Biochemist: The target is an amino acid-binding protein from bacteria, and the binder is a 76-residue minibinder.
Target sequence: MKIYQLSVFLENRPGALVEPIRLLAAAEINLDVIVLVDSTEFGILRLIIRDWRCALDLLQSAGCAVNVVELVAVGAVDEPGGLARVLEAIEPAGVNVEYMFGFGRAQGGAAALMLRFDDPDRALAALANAQIDILSIDDLLPQED
Starting binder sequence: RRFTITELLNILVEIAREDRYEYNEDGIREALRELKREIRERHGDPDFPLSEEEERLLIKMAIIILKDSERSPENR

A model of the two together, with the target as the first chain:
Amino acid sequence: MKIYQLSVFLENRPGALVEPIRLLAAAEINLDVIVLVDSTEFGILRLIIRDWRCALDLLQSAGCAVNVVELVAVGAVDEPGGLARVLEAIEPAGVNVEYMFGFGRAQGGAAALMLRFDDPDRALAALANAQIDILSIDDLLPQED
Amino acid sequence: RRFTITELLNILVEIAREDRYEYNEDGIREALRELKREIRERHGDPDFPLSEEEERLLIKMAIIILKDSERSPENR
Repeated sequence: MKIYQLSVFLENRPGALVEPIRLLAAAEINLDVIVLVDSTEFGILRLIIRDWRCALDLLQSAGCAVNVVELVAVGAVDEPGGLARVLEAIEPAGVNVEYMFGFGRAQGGAAALMLRFDDPDRALAALANAQIDILSIDDLLPQED
Repeated sequence: RRFTITELLNILVEIAREDRYEYNEDGIREALRELKREIRERHGDPDFPLSEEEERLLIKMAIIILKDSERSPENR
């Protein structure tokens, strides 16, 4: 099961970050996972949103530079060696991890690791073979209520 | 008329994708040349100055977007 991330490309200047955030807030779109990655020259705002198609349409219509990226989410990385076990499970498949980031709740919440692969289908097969807990969007973002 | 970097980025990506430029520095630089030509055709010749820094930024961002879009759900 793949997770979809929006990547919003930002100039590295004051005010650039708040512009897409304000648009999403005005549309009452819940921002469940937010990661800002910067380089020396620009930033990438990474968003995981349950209704990502609505958010994509909104941001593109406003003229934002936005991409959709496929991620794989895995659980059970909150114990010593958990990350190593995940990485060792995918090593035989020969897939490249292009980046990764953690997503976890405070004490008592399930930890998740988000990974981008060059070949996510191959990676999913390797993770399943190693009995790694692969998370769906519902696992990652429990229904609020 | 003045274009923002984001507007130029969107146009550059569209040109590179539609005309099938290579998604590397040389190919995207060529697509940027085409973008400049199209702007002059549609808006006369405002000397729309892009600094060398702005051009480099556009090229880097466009390459990332185009490579990411090859693997997006929209392309599968």
Every effect we discuss is computed, not measured: a structure prediction model supplies both the poses and the interface score behind each outcome. First mutant: I65E in helix 3, with S72D and E74R in the loop after it. Is binding better after these mutations, or not?

Structural biologist: Not. It's predicted to be worse, so the starting design stays the current lead. The model can't place either binder reliably on the target, so there are no contacts to compare. One plausible factor is that I65E puts a charge where there was an oily side chain.

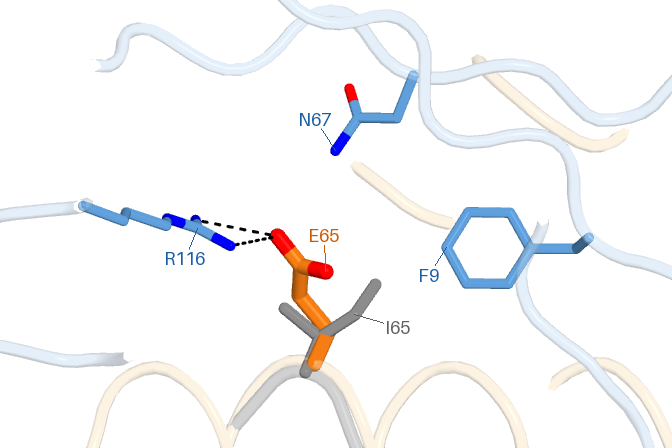
I65E, with the old side chain in gray, the new one in orange and the target's F9, N67 and R116 in blue; the old binder is laid onto the new pose. Throughout, dashed lines are the polar contacts of just the one model drawn; some don't hold up in repeat predictions, and the text doesn't count them.

Biochemist: Now a gentler change at the same position, I65L, together with K60H, also in helix 3. True or false: this mutant would outperform the current lead in binding the target.

Structural biologist: False, the two would tie, by prediction, and the lead is unchanged. Neither pose is dependable. Isoleucine and leucine are alike in size and oiliness, which may be why little shifts.

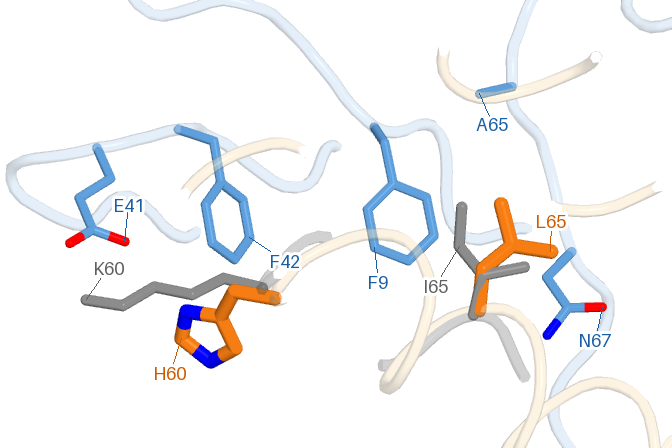
I65L and K60H, with the target's F9, E41, F42, A65 and N67.

Biochemist: Next, R56Q and K60E, both in helix 3. One removes a positive charge and the other reverses one. Harmful or helpful?

Structural biologist: Harmful, apparently: predicted binding is worse, and the lead stands. There is still no trustworthy pose, so I can only suspect the lost positive charge, and can't say which mutation matters more.

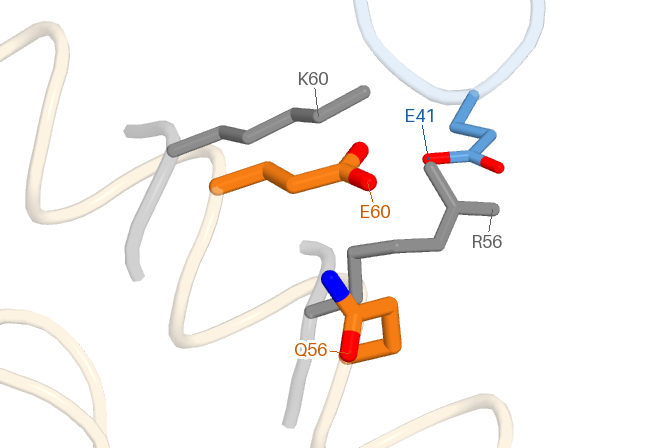
K60E and R56Q, with the target's E41.

Biochemist: L9E in helix 1 and D68N in helix 3. Assuming this mutant were built, would it beat the current lead at binding the target?

Structural biologist: Probably not; it's predicted to fall short, and the lead is kept. Contacts are again unresolved before and after. L9E swaps an oily side chain for a charged one, which is a reasonable suspect, but D68N changes alongside it.

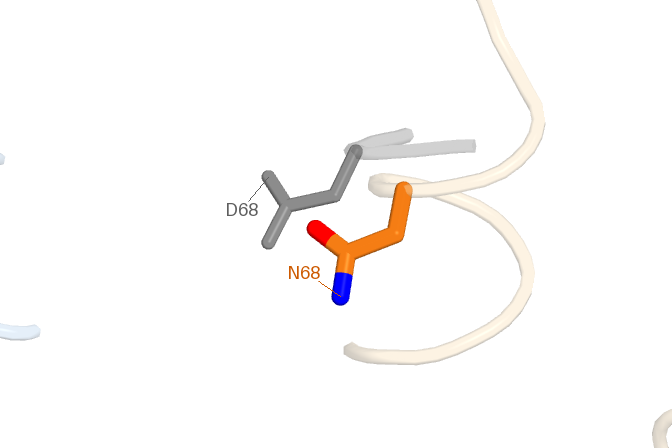
D68N, with the old binder laid onto the new pose; no target residue is close enough to be drawn.

Biochemist: T6V and L9M in helix 1, plus R71H near the end of helix 3. Choose one label: beneficial, detrimental or neutral.

Structural biologist: Detrimental, by prediction, so the starting design remains the lead. With no reliable pose for either binder, the contacts don't explain it. L9M at least keeps an oily side chain, so the cause may lie elsewhere.

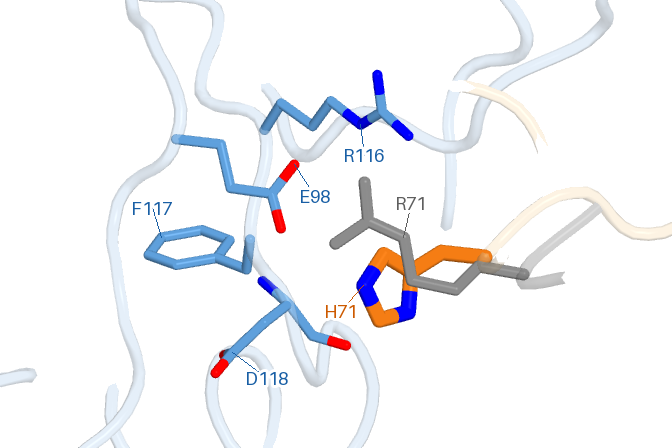
R71H, with the target's E98, R116, F117 and D118.

Biochemist: Back to position 65, this time with an aromatic: I65F, plus I64V beside it in helix 3. Is binding better or not?

Structural biologist: Better, yes, and by a large margin in the prediction. This mutant becomes the current lead. The binder now has a pose with defined contacts: V64 packs against the target's F9 and F42, while F65 packs against F9, A65, V66 and N67, and its backbone hydrogen-bonds to N67. A large aromatic side chain probably suits this mostly oily patch, though the two mutations came together.

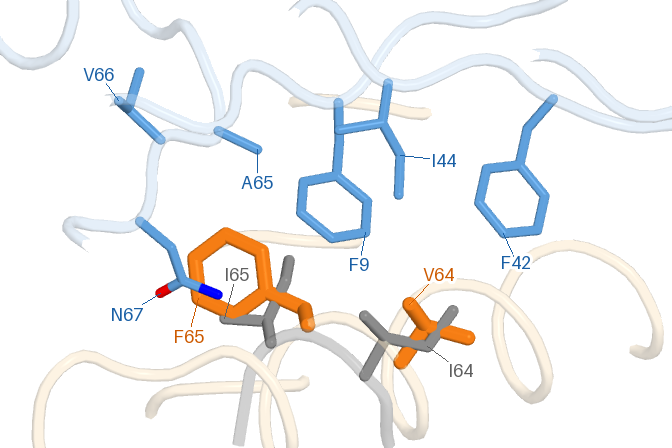
I65F and I64V, with the target's F9, F42, I44, A65, V66 and N67.

Biochemist: From that new lead, F65V and L57M, both in helix 3. True or false: this mutant would outperform it?

Structural biologist: False, it would underperform, according to the model, so F65 and L57 stay. V65 keeps its backbone hydrogen bond to the target's N67 and its packing on F9, but loses A65, V66 and N67 as packing partners. M57 keeps L57's contacts with E41 and F42 and adds E11. The likeliest cost is valine's smaller side chain.

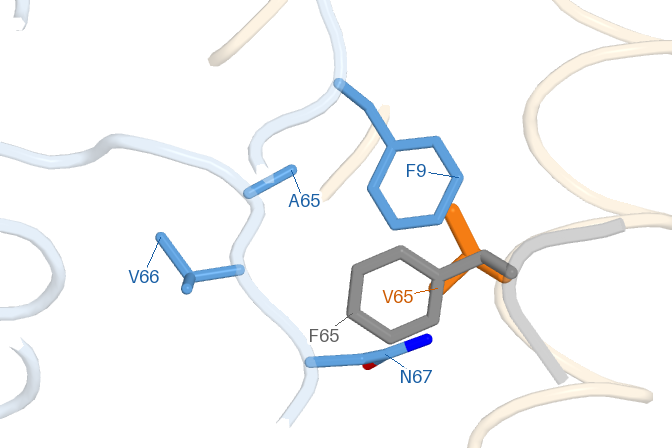
F65V, with the target's F9, A65, V66 and N67.

Biochemist: L9Y and R17D, both in helix 1. Harmful or helpful?

Structural biologist: Harmful, apparently, and severely: predicted binding is far worse, and the lead holds. L9 packs on the target's F9 and A65, while R17 only grazes N67. In the mutant, the dependable pose disappears altogether. Tyrosine is bulkier and more polar than leucine, so it may fit poorly there, but R17D could contribute.

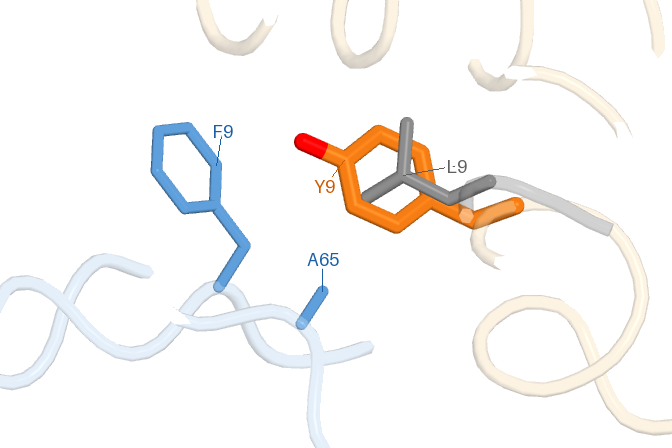
L9Y, with the target's F9 and A65.

Biochemist: Three cutbacks: N10G in helix 1, and L57G and M61A in helix 3. If built, would this mutant beat the current lead?

Structural biologist: Probably not; it's expected to fall far short, so all three are dropped. N10's side chain hydrogen-bonds to the backbone of the target's G63 and packs on A65; G10 has no lasting contact. L57 packs on E41 and F42, which G57 only brushes. A61 still reaches F42. Lost side-chain contact is the probable reason, shared among the three in unknown proportion.

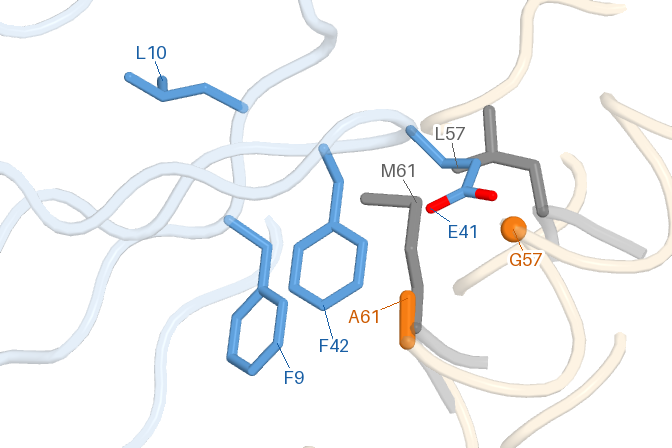
M61A and L57G, with the target's F9, L10, E41 and F42.

Biochemist: I5K in helix 1 with M61Y in helix 3. Beneficial, detrimental or neutral?

Structural biologist: Detrimental, by prediction, and the lead doesn't move. That's surprising locally: K5 still packs on the target's E11 and gains a backbone hydrogen bond to it, and Y61 packs on F9, F42 and I44 where M61 has only F42. Elsewhere, though, the binder's K60 loses its salt bridge with E41 and V64 loses F9. Those losses may outweigh the gains.

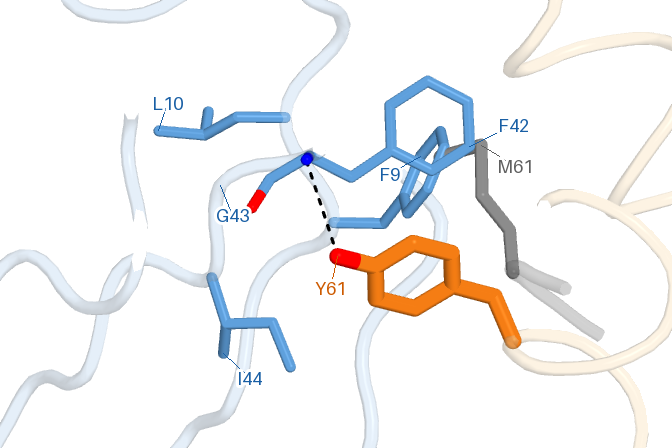
M61Y, with the target's F9, L10, F42, G43 and I44.

Biochemist: T6G in helix 1 and D68E in helix 3. Is binding better with these, or not?

Structural biologist: Better, yes, in the prediction, and this mutant is the new current lead. D68 has a salt bridge with the target's R116. E68 gives that up, but its side chain hydrogen-bonds to S7 and N67 and packs on F9, N67 and V69, and its backbone hydrogen-bonds to R116. Glutamate's extra length may help it reach more partners. Position 6 makes only slight contact either way, though T6G can't be ruled out as a contributor.

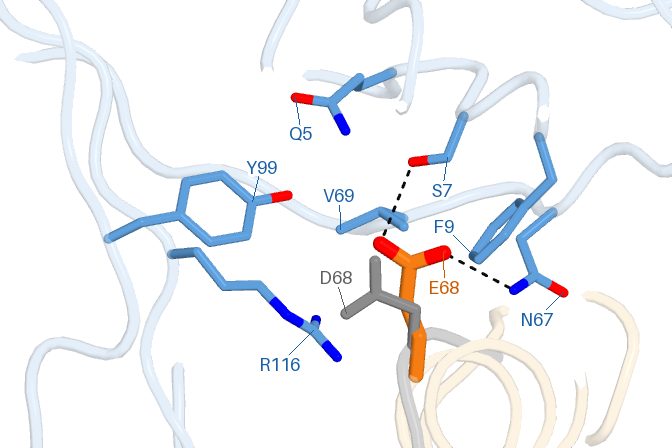
D68E, with the target's Q5, S7, F9, N67, V69, Y99 and R116.

Biochemist: Building on E68 and G6: R17F in helix 1 and S72N in the loop after helix 3. True or false: this mutant would outperform the current lead?

Structural biologist: False, the two would tie, by the model's estimate, so neither mutation is adopted. N72 keeps S72's side-chain hydrogen bond to the backbone of the target's V68 and adds packing on V68 and V69. F17 loses even R17's faint touch on N67. The contacts don't show why the additions bring no gain.

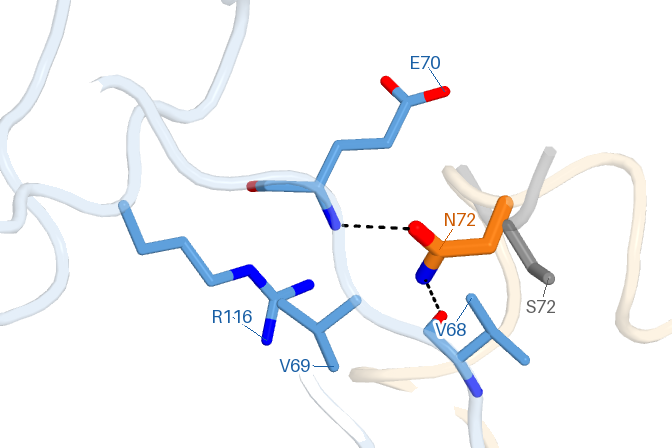
S72N, with the target's V68, V69, E70 and R116.

Biochemist: E30A in helix 2, E54K in helix 3 and E74L in the final loop. Harmful or helpful?

Structural biologist: Helpful, apparently: predicted binding improves, and all three mutations enter the current lead. E74 only grazes the target's L56 and V68, while L74 packs on V68. An oily side chain probably suits that oily neighbor better than a charged one. K54 lightly touches E11, and position 30 has no lasting contact before or after, so L74 is the clearest candidate but not a proven cause.

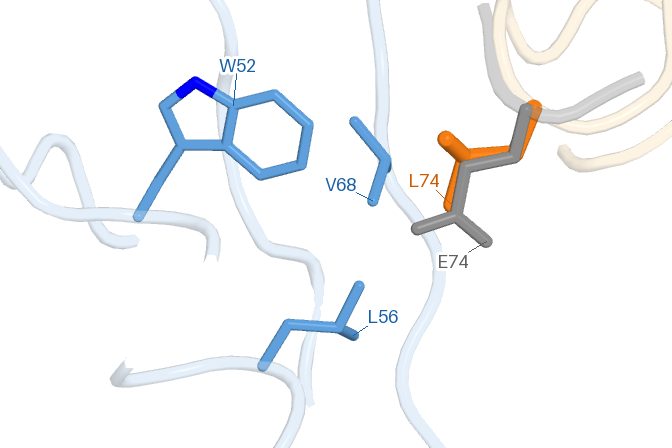
E74L, with the target's W52, L56 and V68.

Biochemist: With L74 in place: E7S and N10F in helix 1, and M61F in helix 3. Assuming it were built, would this mutant beat the lead?

Structural biologist: Probably not; the model has it far behind, and the lead is retained. The backbone hydrogen bond between E7 and the target's G63 vanishes. So do N10's side-chain hydrogen bonds to the backbone of G63 and C64, and its packing on A65. F61 keeps F9 and F42 but loses L10. Phenylalanine can't replace asparagine's hydrogen bonds, which probably hurts, though three changes are mixed here.

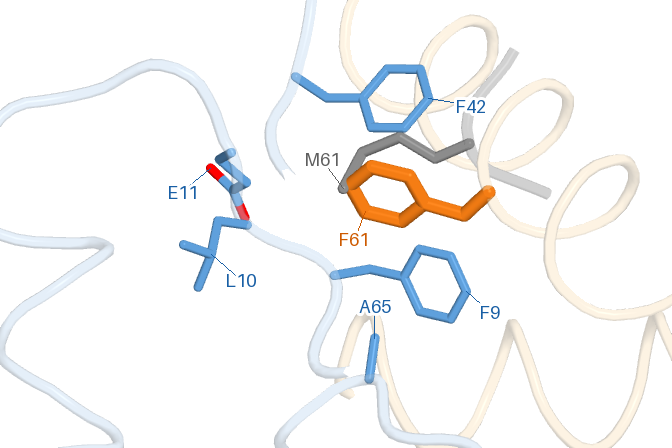
M61F, with the target's F9, L10, E11, F42 and A65.

Biochemist: N10H in helix 1 and F65W in helix 3, trading one aromatic for a larger one. Which label?

Structural biologist: Detrimental, and strongly so in the prediction; N10 and F65 remain. H10 keeps the hydrogen bond to the backbone of the target's C64 but loses the one to G63 and the packing on A65, touching the target's Q60 instead. W65 packs on the same four residues as F65, yet its backbone hydrogen bond to N67 is gone. Tryptophan's extra bulk may disturb the fit.

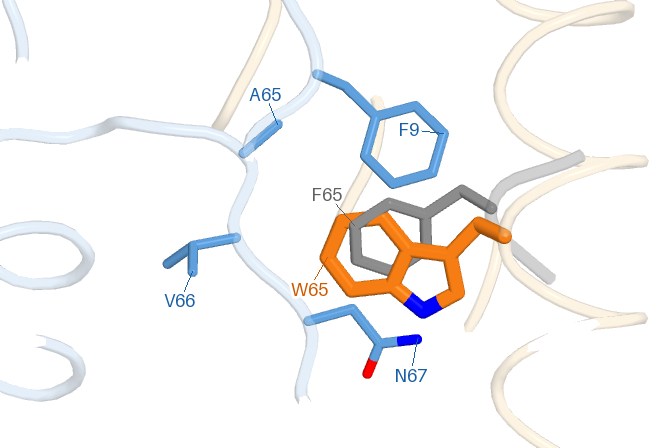
F65W, with the target's F9, A65, V66 and N67.

Biochemist: F65N in helix 3 and R76H at the very end of the chain. Better or not?

Structural biologist: Not. It's predicted to be worse, and the lead is unchanged. N65 keeps the backbone hydrogen bond to the target's N67 but packs only on F9. R76 has a salt bridge with E70, despite sitting near the like-charged K2, and H76 makes no lasting contact. A small polar side chain is probably a poor substitute for phenylalanine here, with the lost salt bridge a possible second cost.

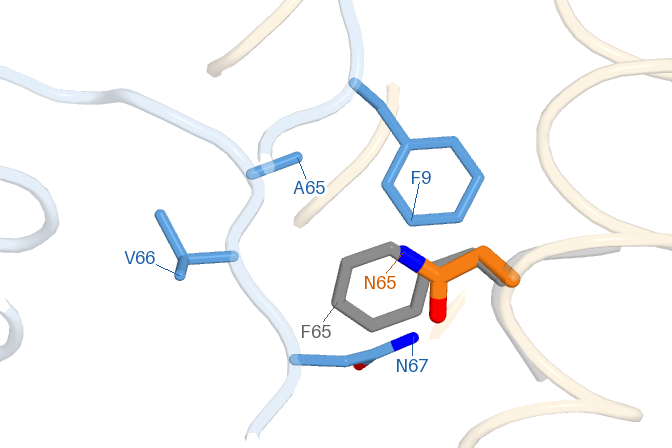
F65N, with the target's F9, A65, V66 and N67.

Biochemist: So which design is best overall, and what does this target want from a binder?

Structural biologist: The best is the mutant that brought in A30, K54 and L74, on top of V64, F65, G6 and E68. It is predicted to bind far better than the starting design, with a confidently modelled interface.
Best binder sequence: RRFTIGELLNILVEIAREDRYEYNEDGIRAALRELKREIRERHGDPDFPLSEEKERLLIKMAIVFLKESERSPLNR

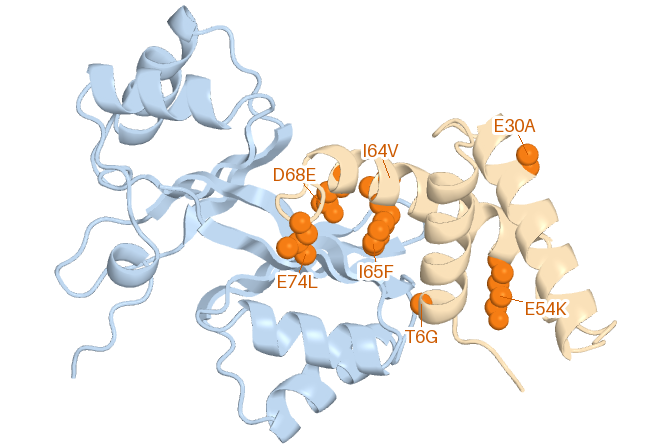
The whole final complex, with the target in pale blue, the binder in pale orange and the side chains that differ from the start as orange spheres.

Biochemist: And the lessons, position by position?

Structural biologist: The predictions favor an oily face on helices 1 and 3 against the target's F9, F42 and A65. Position 65 wants phenylalanine: valine, asparagine and tryptophan all come out worse, each with a partner mutation. Keep leucine at 9 and 57 and methionine at 61, since every replacement tried there scores worse, again always in company. At 10, keep asparagine for its hydrogen bonds to the target's backbone; glycine, phenylalanine and histidine all accompany large losses.

Around that face, charge and polarity matter. Glutamate at 68 looks better than aspartate, K60 pairs with the target's E41, and R71 and R76 pair with E98 and E70. At 74, leucine seems to suit V68. Avoid acidic residues at 9, 60 and 65, and don't judge a mutation by its contact count alone: M61Y gains partners in a mutant that still loses ground. Because the mutations were always combined, these are leads to test singly, not settled rules.